An antibody Fv against a Nitrospirota stress-response A/B barrel protein

The starting design was an antibody Fv modelled against a mostly helical face of a stress-response A/B barrel domain-containing protein from a Nitrospirota bacterium.

Target sequence: MIRHIVLFKLKPNITKQEVEGLTKGLNGLKESIKQVRALTVEMDVGGTPSSCDLALDALFDNMADVKTYSESPAHIEIVKMVERLCESRMKIDYQIKDASL

Starting Fv: VH: DVQLQESGPSLVKPSQTLSLTCSVTGDSVSTRSWSWIRKFPGNRLEYMGYVDYDGYTVYNPSLKSRISITRDTSKNQYYLDLNSVTTEDTATYYCANNALDYWGQGTLVTVSA VL: DIVLTQSPATLSVTPGNSVSLSCRASQSVDDKLHWYQQKSHESPRLLIKFVSSLESGIPSRFSGSGSGTDFTLSINSVETEDFGMYFCQQSSGMLDTFGGGTKLEIK

Predicted starting complex, target first:
């Protein structure tokens, strides 16, 4: 299986309503895209200078499913919101050797 | 601070390919999606398409057979190729991030015999 | 494609007066409607994102309102630096589209 993790840093002066809209949109991807086996979106609680603001953690069967997810209309729409509301993002896709869910 | 700069020819002959470069500073081209927009005489703006942070592209259907957007992460640049141009492709071409909050200064391209 | 229709095409105003610019979408774009200003020989400048969120560094005399298909940009007490083109833009579909623009000019 493939674990897909994205760390987001929000732009300065983003409103609470904008953050809530973003997290709702990101969480909605698990219902909109069949290839998503699991997806969670959580806010940072650490609040340190090296902390990001939120994270997306998702599971896929393989990298072909990650590609299908990336090309989906629902994903394209949410990425537009991410680019308007986030200062930066970083991602990693790595193989899970353990087959447990 | 993200900055974008268009470069390329200001004059292209009909039936040739229009090729433009956008040079990006202050961020990596691999961290954002990057767009091309053009402004025709008469102030009409047309969104041409983008390349996303993973290298996938989305094109305006009106241009789909003629347009190619690519990037080179080692040079921190992305590119527009528009094939088979006509005088109707005369416009000011802008590069921008896909959020459209960072824009280049624009470059006028005239298509003329 | 989502068509954005801006009206009026040209708006003449005396500095100090207030104006409203209209943008109408051919289908709902929810809150994914943004406003840009473009002065002569300049690149477009983002004024307002997501209908009503003022971009950093934009004067508070600019405001936005609306939802779904009908949107308004308001400029309270127009200043001489505000003359130029104004465009709405939507980001709801696969492909962004722009309105035809409104030219704001001195009366």

Structures and changes in binding alike came from a model's predictions, and none was measured. Numbering is sequential along each chain, not by an antibody scheme. Binder residues carry HC or LC, for heavy or light chain, and unprefixed residues are the target's.

The Fv straddled the helix running from P73 to L85. LC M94 lay on P73 and I76, LC D96 paired with K80, and LC H34, LC F50 and HC A99 surrounded R84. HC S33 hydrogen-bonded to E83, while HC Y53 and HC D54 reached R89 and K91 on the adjoining strand.

With HC R32→G, HC S33→R and LC S53→A, the first design was predicted to hold the target far less firmly. The original residues had hydrogen-bonded to the E87 backbone, E83 and E18, respectively. Arginine might seem a natural partner for E83, but it may have been too long for a site that serine already reached. No reliable pose emerged to check this.

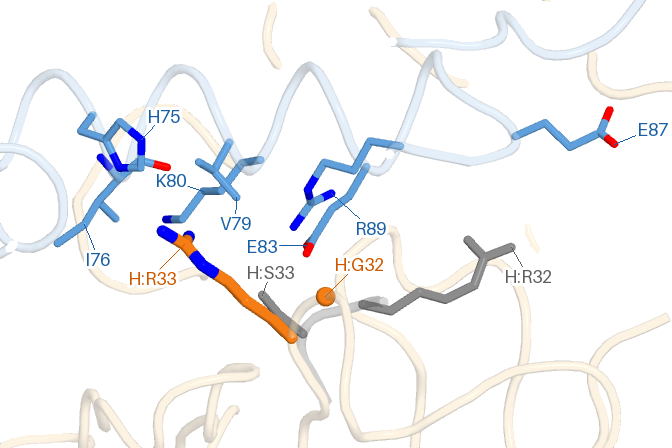
HC S33→R and HC R32→G laid onto the earlier pose near E83 and E87, with old side chains gray, new ones orange and target residues blue. Each close-up shows one of several predicted models, with close polar atoms joined by dashes; the text counts only contacts that most of the models share.

For HC Y53→A, HC D54→R and HC D101→N, the computed change in binding was a large decrease. The replacements removed a ring lying on V79, R89 and K91, along with the acids paired with K91 and K11. Arginine near K91 would probably be repelled, although the model could not place this variant with confidence.

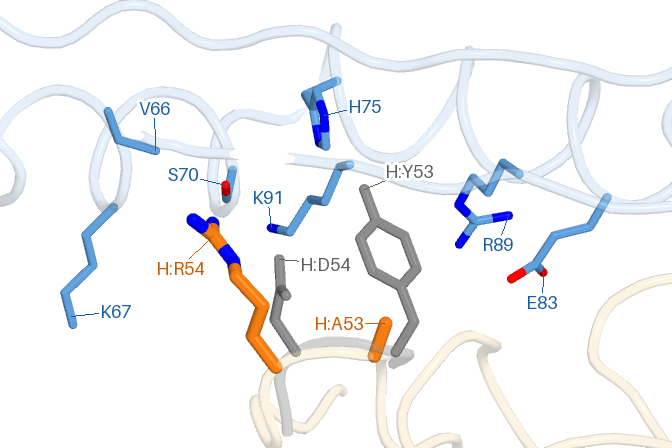
HC D54→R and HC Y53→A laid onto the earlier pose near R89 and K91.

With HC S33→K, HC A99→S and LC L95→S, the predicted hold loosened sharply. HC A99 had nestled against E83 and R84, whereas LC L95 had no regular contact. The pose was uncertain, but a long base had again failed to stand in for the serine at E83.

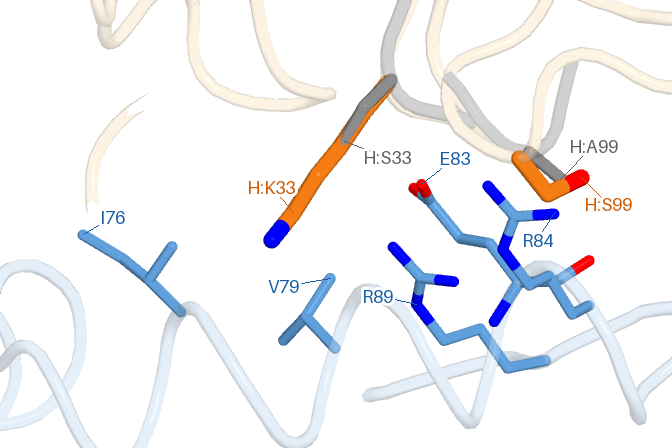
HC S33→K and HC A99→S laid onto the earlier pose near E83 and R84.

With HC S33→T, HC A99→M and LC S91→N in place, the binder was expected to fall far short of the incumbent, still the starting design. Three small residues beside K80, E83 and R84 had grown at once. Crowding against the helix seemed plausible, but there was no dependable pose to show it.

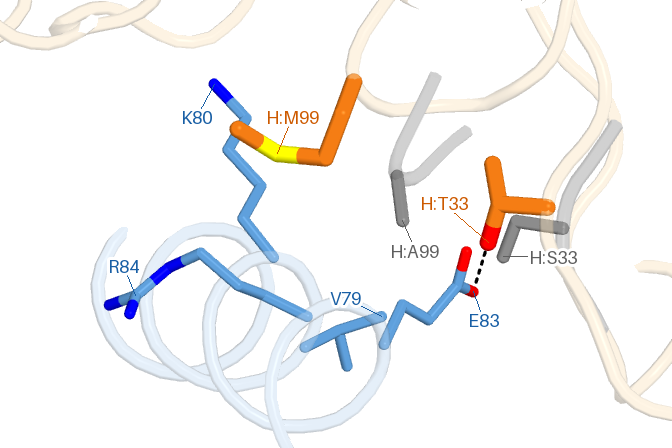
HC A99→M and HC S33→T near E83 and R84.

With HC R32→K, HC N98→L and LC M94→V, the modelled binder held the target more firmly. Asparagine had only grazed K80 and E83, whereas HC L98 packed against V79 and K80, plausibly a better match for valine and the hydrocarbon stem of lysine. HC K32 lay against E83 instead of bonding to E87, and LC V94 still covered P73 and I76. Contacts from HC Y56 to K67 and HC A99 to E83 disappeared. All three replacements went forward as the new incumbent.

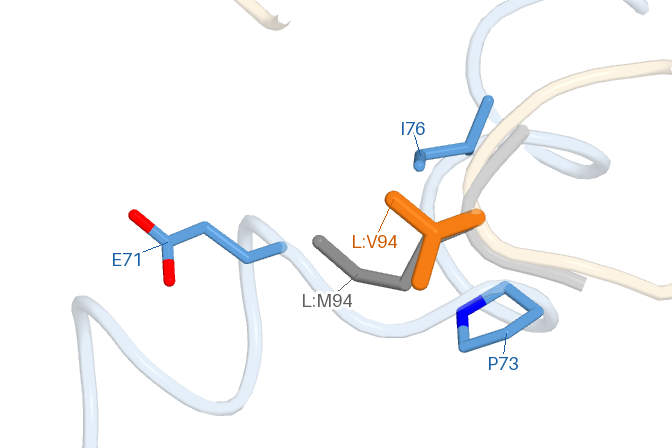
LC M94→V near P73 and I76, with the old binder laid onto the new pose.

HC D101→Y, LC F50→Y and LC S91→Y gave a large decrease in predicted binding. HC Y101 leaned on R84, LC Y50 hydrogen-bonded to it, and HC Y56 gained contacts with K67 and S70. However, LC Y91 only brushed E77 and K80, where serine had bonded to E77. That loss, or the removal of an acid near R84, may have outweighed the gains.

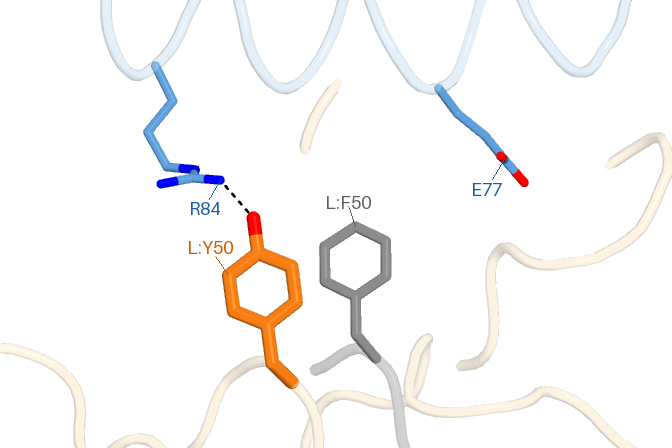
LC F50→Y near E77 and R84.

With HC S33→Y, HC Y50→V and HC L98→Q, the computed hold weakened greatly. HC Y33 spread over V79, E83 and R89 but made neither of serine's hydrogen bonds to E83. HC Q98 touched K80 and E83, and both it and HC Y53 lost V79, while HC V50 gave up a faint contact with I76. Added bulk apparently did not make up for the original fit.

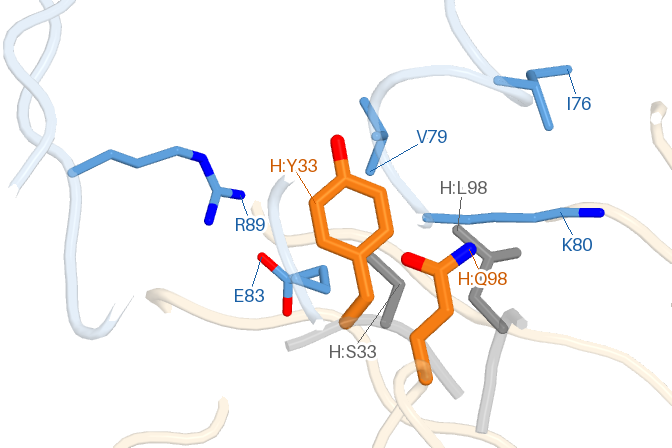
HC S33→Y and HC L98→Q near V79, K80 and E83.

With HC Y53→D, LC G93→I and LC V94→F, the binder was predicted to trail the incumbent by a wide margin. HC D53 formed a salt bridge with R89 but abandoned the ring's packing on V79. LC F94 left P73 and scarcely reached I76, and LC I93 found no partner. One ion pair was probably poor compensation for two nonpolar contacts.

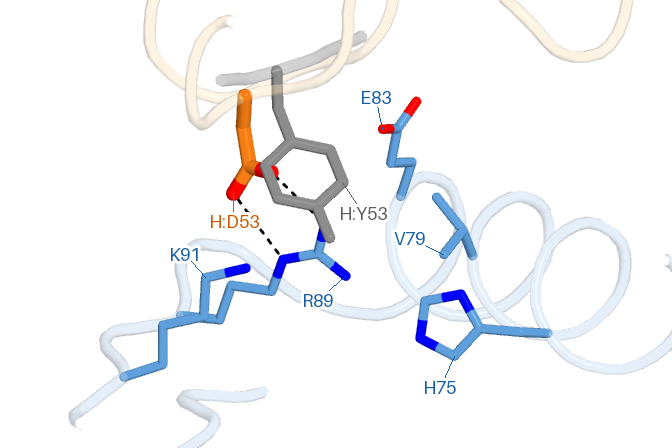
HC Y53→D near V79 and R89.

With LC K32→T, LC S91→T and LC V94→A, the binder held the target less firmly in the model. LC K32 had rested on E77 and LC S91 had hydrogen-bonded to it, but both threonines merely skimmed it. LC A94 made a backbone hydrogen bond to K80, yet seemed too short to cover P73 and I76.

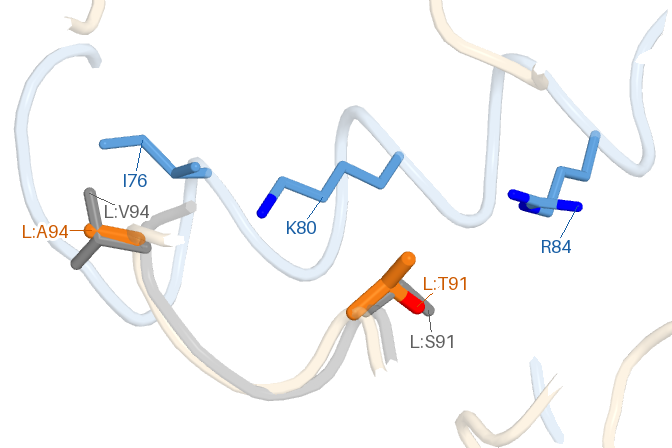
LC V94→A and LC S91→T near I76, K80 and R84, with the old binder laid onto the new pose.

For HC T31→D, HC A99→D and LC V94→I, the predicted change was a decrease. HC D31 kept the backbone hydrogen bond to R89. HC D99 lay against K80 rather than R84 and formed no salt bridge, so its charge may have gone unsatisfied. LC I94 retained P73 but lost I76, which HC L98 picked up.

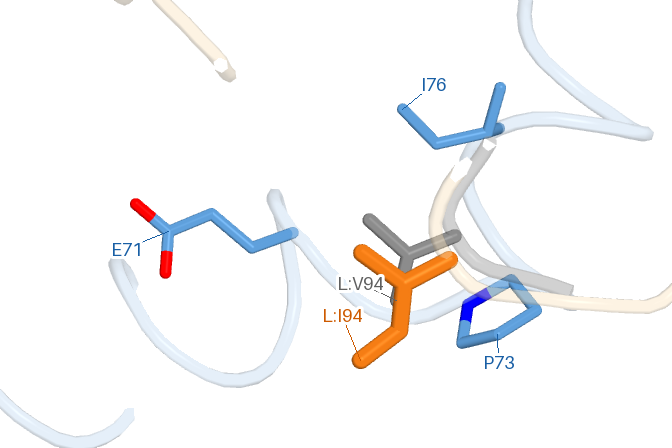
LC V94→I near P73 and I76.

With HC Y50→H, HC L98→Y and LC G93→H, the modelled hold slackened markedly. HC Y98 kept V79 and K80 and added E83, HC H50 lost a marginal touch on I76, and LC H93 just reached K80. These small changes in contact did not explain so large a fall.

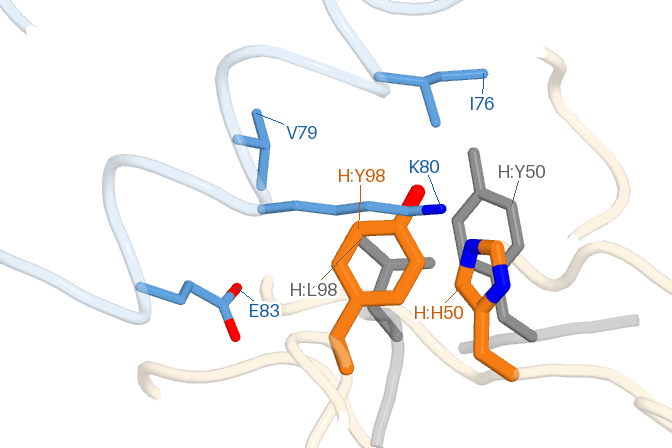
HC L98→Y and HC Y50→H near I76, V79 and K80.

With HC D54→E, HC Y56→F and HC L100→I in place, the binder was expected to outbind the incumbent. HC E54 preserved the salt bridge to K91, HC F56 settled on E71 where tyrosine had made no lasting contact, and HC I100 grazed R84. LC K32 also gained a salt bridge to E77. Keeping the charge pair while extending the packing may have helped, though no replacement could be singled out. This design became the incumbent.

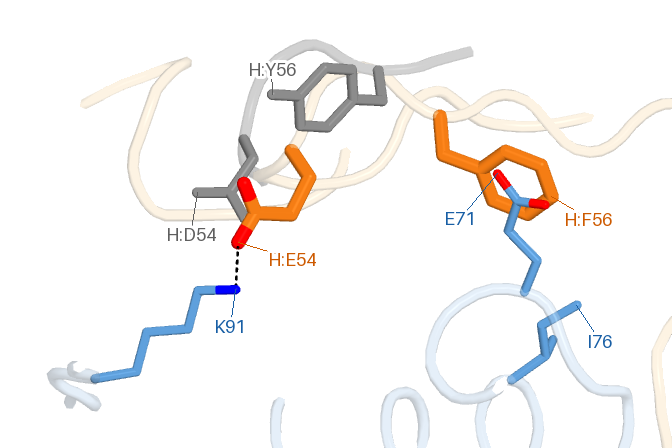
HC D54→E and HC Y56→F near E71 and K91.

With LC D31→N, LC S52→T and LC V94→L, the predicted grip was less firm. The first two positions stayed clear of the target. Like the incumbent's valine, LC L94 covered P73 and I76 and bonded to K80 through its backbone, and LC G93 even gained a bond to E77. The contacts offered no reason for the decline.

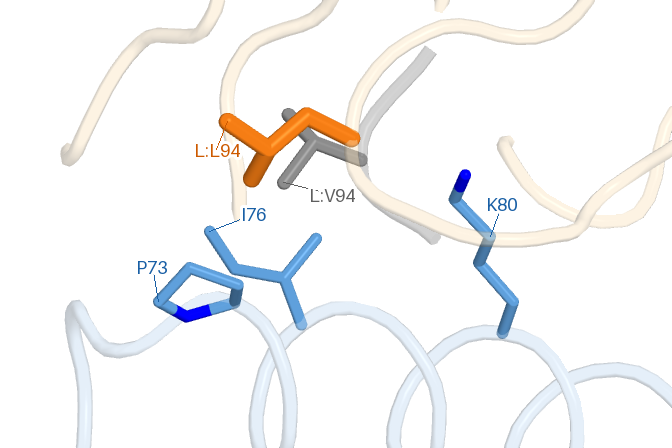
LC V94→L near P73, I76 and K80.

HC V29→I, HC I100→L and LC S92→K produced essentially no change in computed binding. LC K92 packed against E77 and formed a salt bridge, where serine had hardly engaged, while the heavy-chain replacements left their own contacts unaltered. HC T31 gained a backbone bond to R89 and LC K32 reached M81, but LC D30 came close to E77, and that repulsion may have offset some benefit. The incumbent stayed.

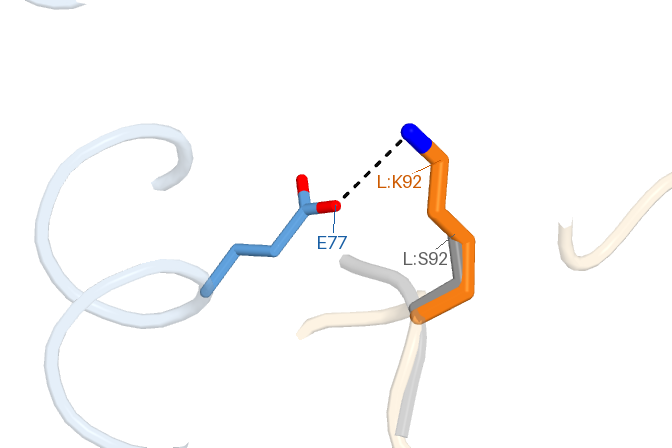
LC S92→K beside E77.

With HC T31→I, HC S33→D and LC S91→Y, the predicted hold loosened greatly. HC D33 kept the backbone bond to E83 but set one carboxylate against another, a likely penalty. HC I31 lost its light touch on R89. LC Y91 packed on E77 and K80, and HC Y53 shifted from R89 to K91, while hydrogen bonds from HC K32 to E87 and LC Q89 to R84 vanished.

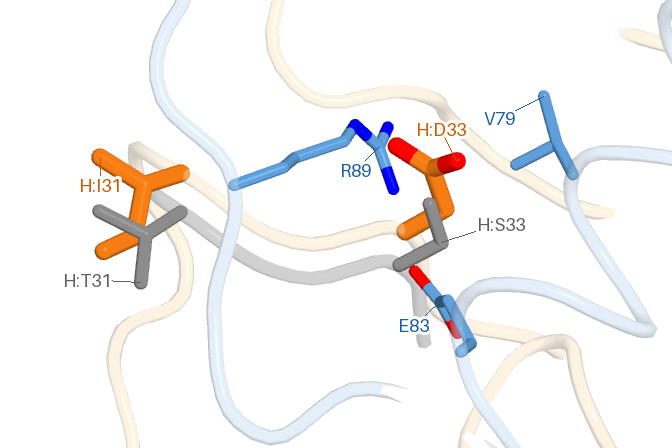
HC S33→D and HC T31→I near E83 and R89.

With HC D52→S, LC V51→T and LC S92→K, the binder was predicted to outperform the incumbent. LC K92 again packed and paired with E77. HC S52 and LC T51 made no steady contact, but HC E54 and HC F56 both gained S70, and HC T31 bonded to R89. Since the same lysine had appeared in a design that only tied, its companions may have mattered, perhaps through HC S52 letting its loop settle. All three were carried forward.

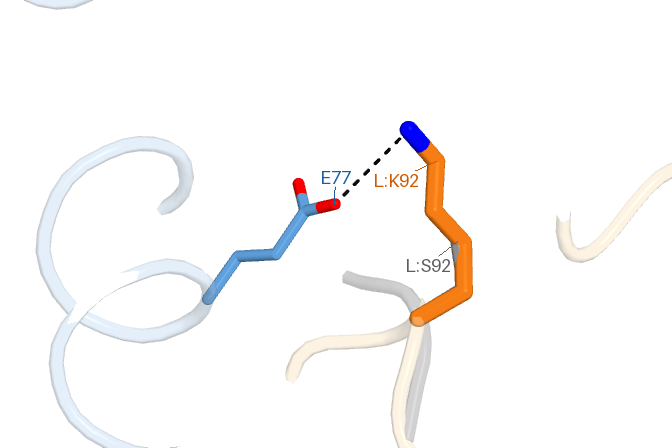
LC S92→K next to E77.

With HC S33→R, HC E54→L and HC A99→E, the computed binder held the target far less firmly. The replacements removed the hydroxyl facing E83 and the acid serving S70 and K91, and put a long, charged side chain where alanine had fitted against R84. Any of these could have been costly, and no trustworthy pose was obtained.

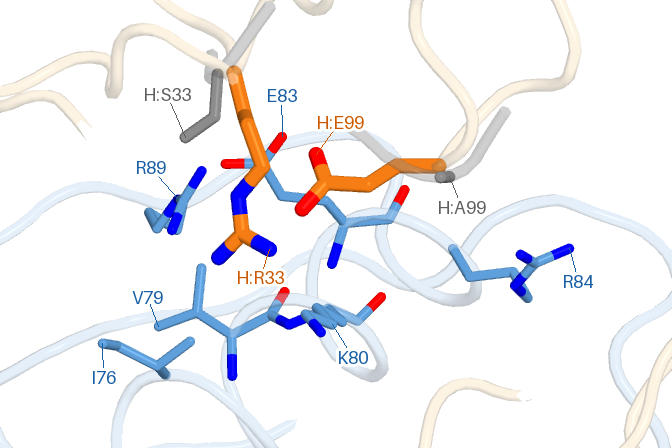
HC A99→E and HC S33→R laid onto the earlier pose near E83 and R84.

For HC Y53→F, HC L98→K and LC V94→I, predicted binding decreased steeply. The incumbent's residues had covered V79 from two positions and packed on P73 and I76. A lysine beside V79 and K80 seemed the likeliest problem, being both charged and near another base, but without a credible pose the two milder replacements could not be cleared.

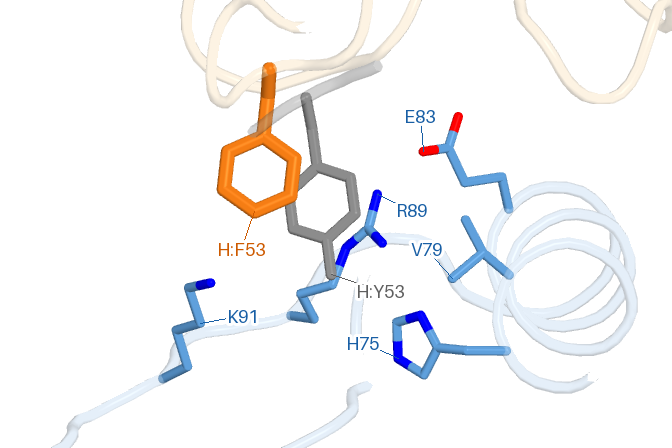
HC Y53→F laid onto the earlier pose near V79 and R89.

The best design overall came from the sixteenth set of replacements. It carried HC R32→K, HC D52→S, HC D54→E, HC Y56→F, HC N98→L, HC L100→I, LC V51→T, LC S92→K and LC M94→V. Its interface was confidently modelled, and it was predicted to bind far better than the start.

Final Fv: VH: DVQLQESGPSLVKPSQTLSLTCSVTGDSVSTKSWSWIRKFPGNRLEYMGYVSYEGFTVYNPSLKSRISITRDTSKNQYYLDLNSVTTEDTATYYCANLAIDYWGQGTLVTVSA VL: DIVLTQSPATLSVTPGNSVSLSCRASQSVDDKLHWYQQKSHESPRLLIKFTSSLESGIPSRFSGSGSGTDFTLSINSVETEDFGMYFCQQSKGVLDTFGGGTKLEIK

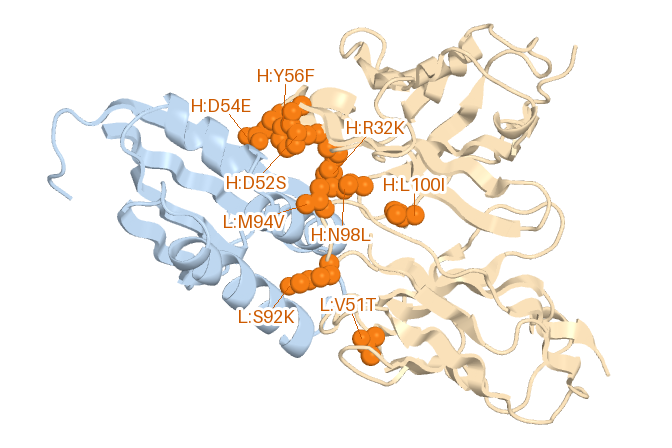
The whole final complex, with the target pale blue, the binder pale orange and side chains that differ from the start as orange spheres.

Because replacements always came in threes, the preferences at single positions remain inferences. The predictions favored covering the helix's nonpolar surface, with HC L98 and HC Y53 on V79, LC V94 on P73 and I76, LC F50 on M81, R84 and L85, and HC F56 around S70, E71 and I76. Around that packing they favored complementary charges: acids at HC 54, HC 101 and LC 96 for K91, K11 and K80, and lysines at LC 92 and LC 49 for E77 and E18.

Close to the helix, the predictions favored small residues, namely HC S33 hydrogen-bonding to E83, HC A99 against R84, and LC S91 near E77 and K80. Every design that changed one of these fared worse. The model's results argued against bulk at those sites, an acid facing E83, and charge in place of the packing on V79, even when the trade bought a salt bridge.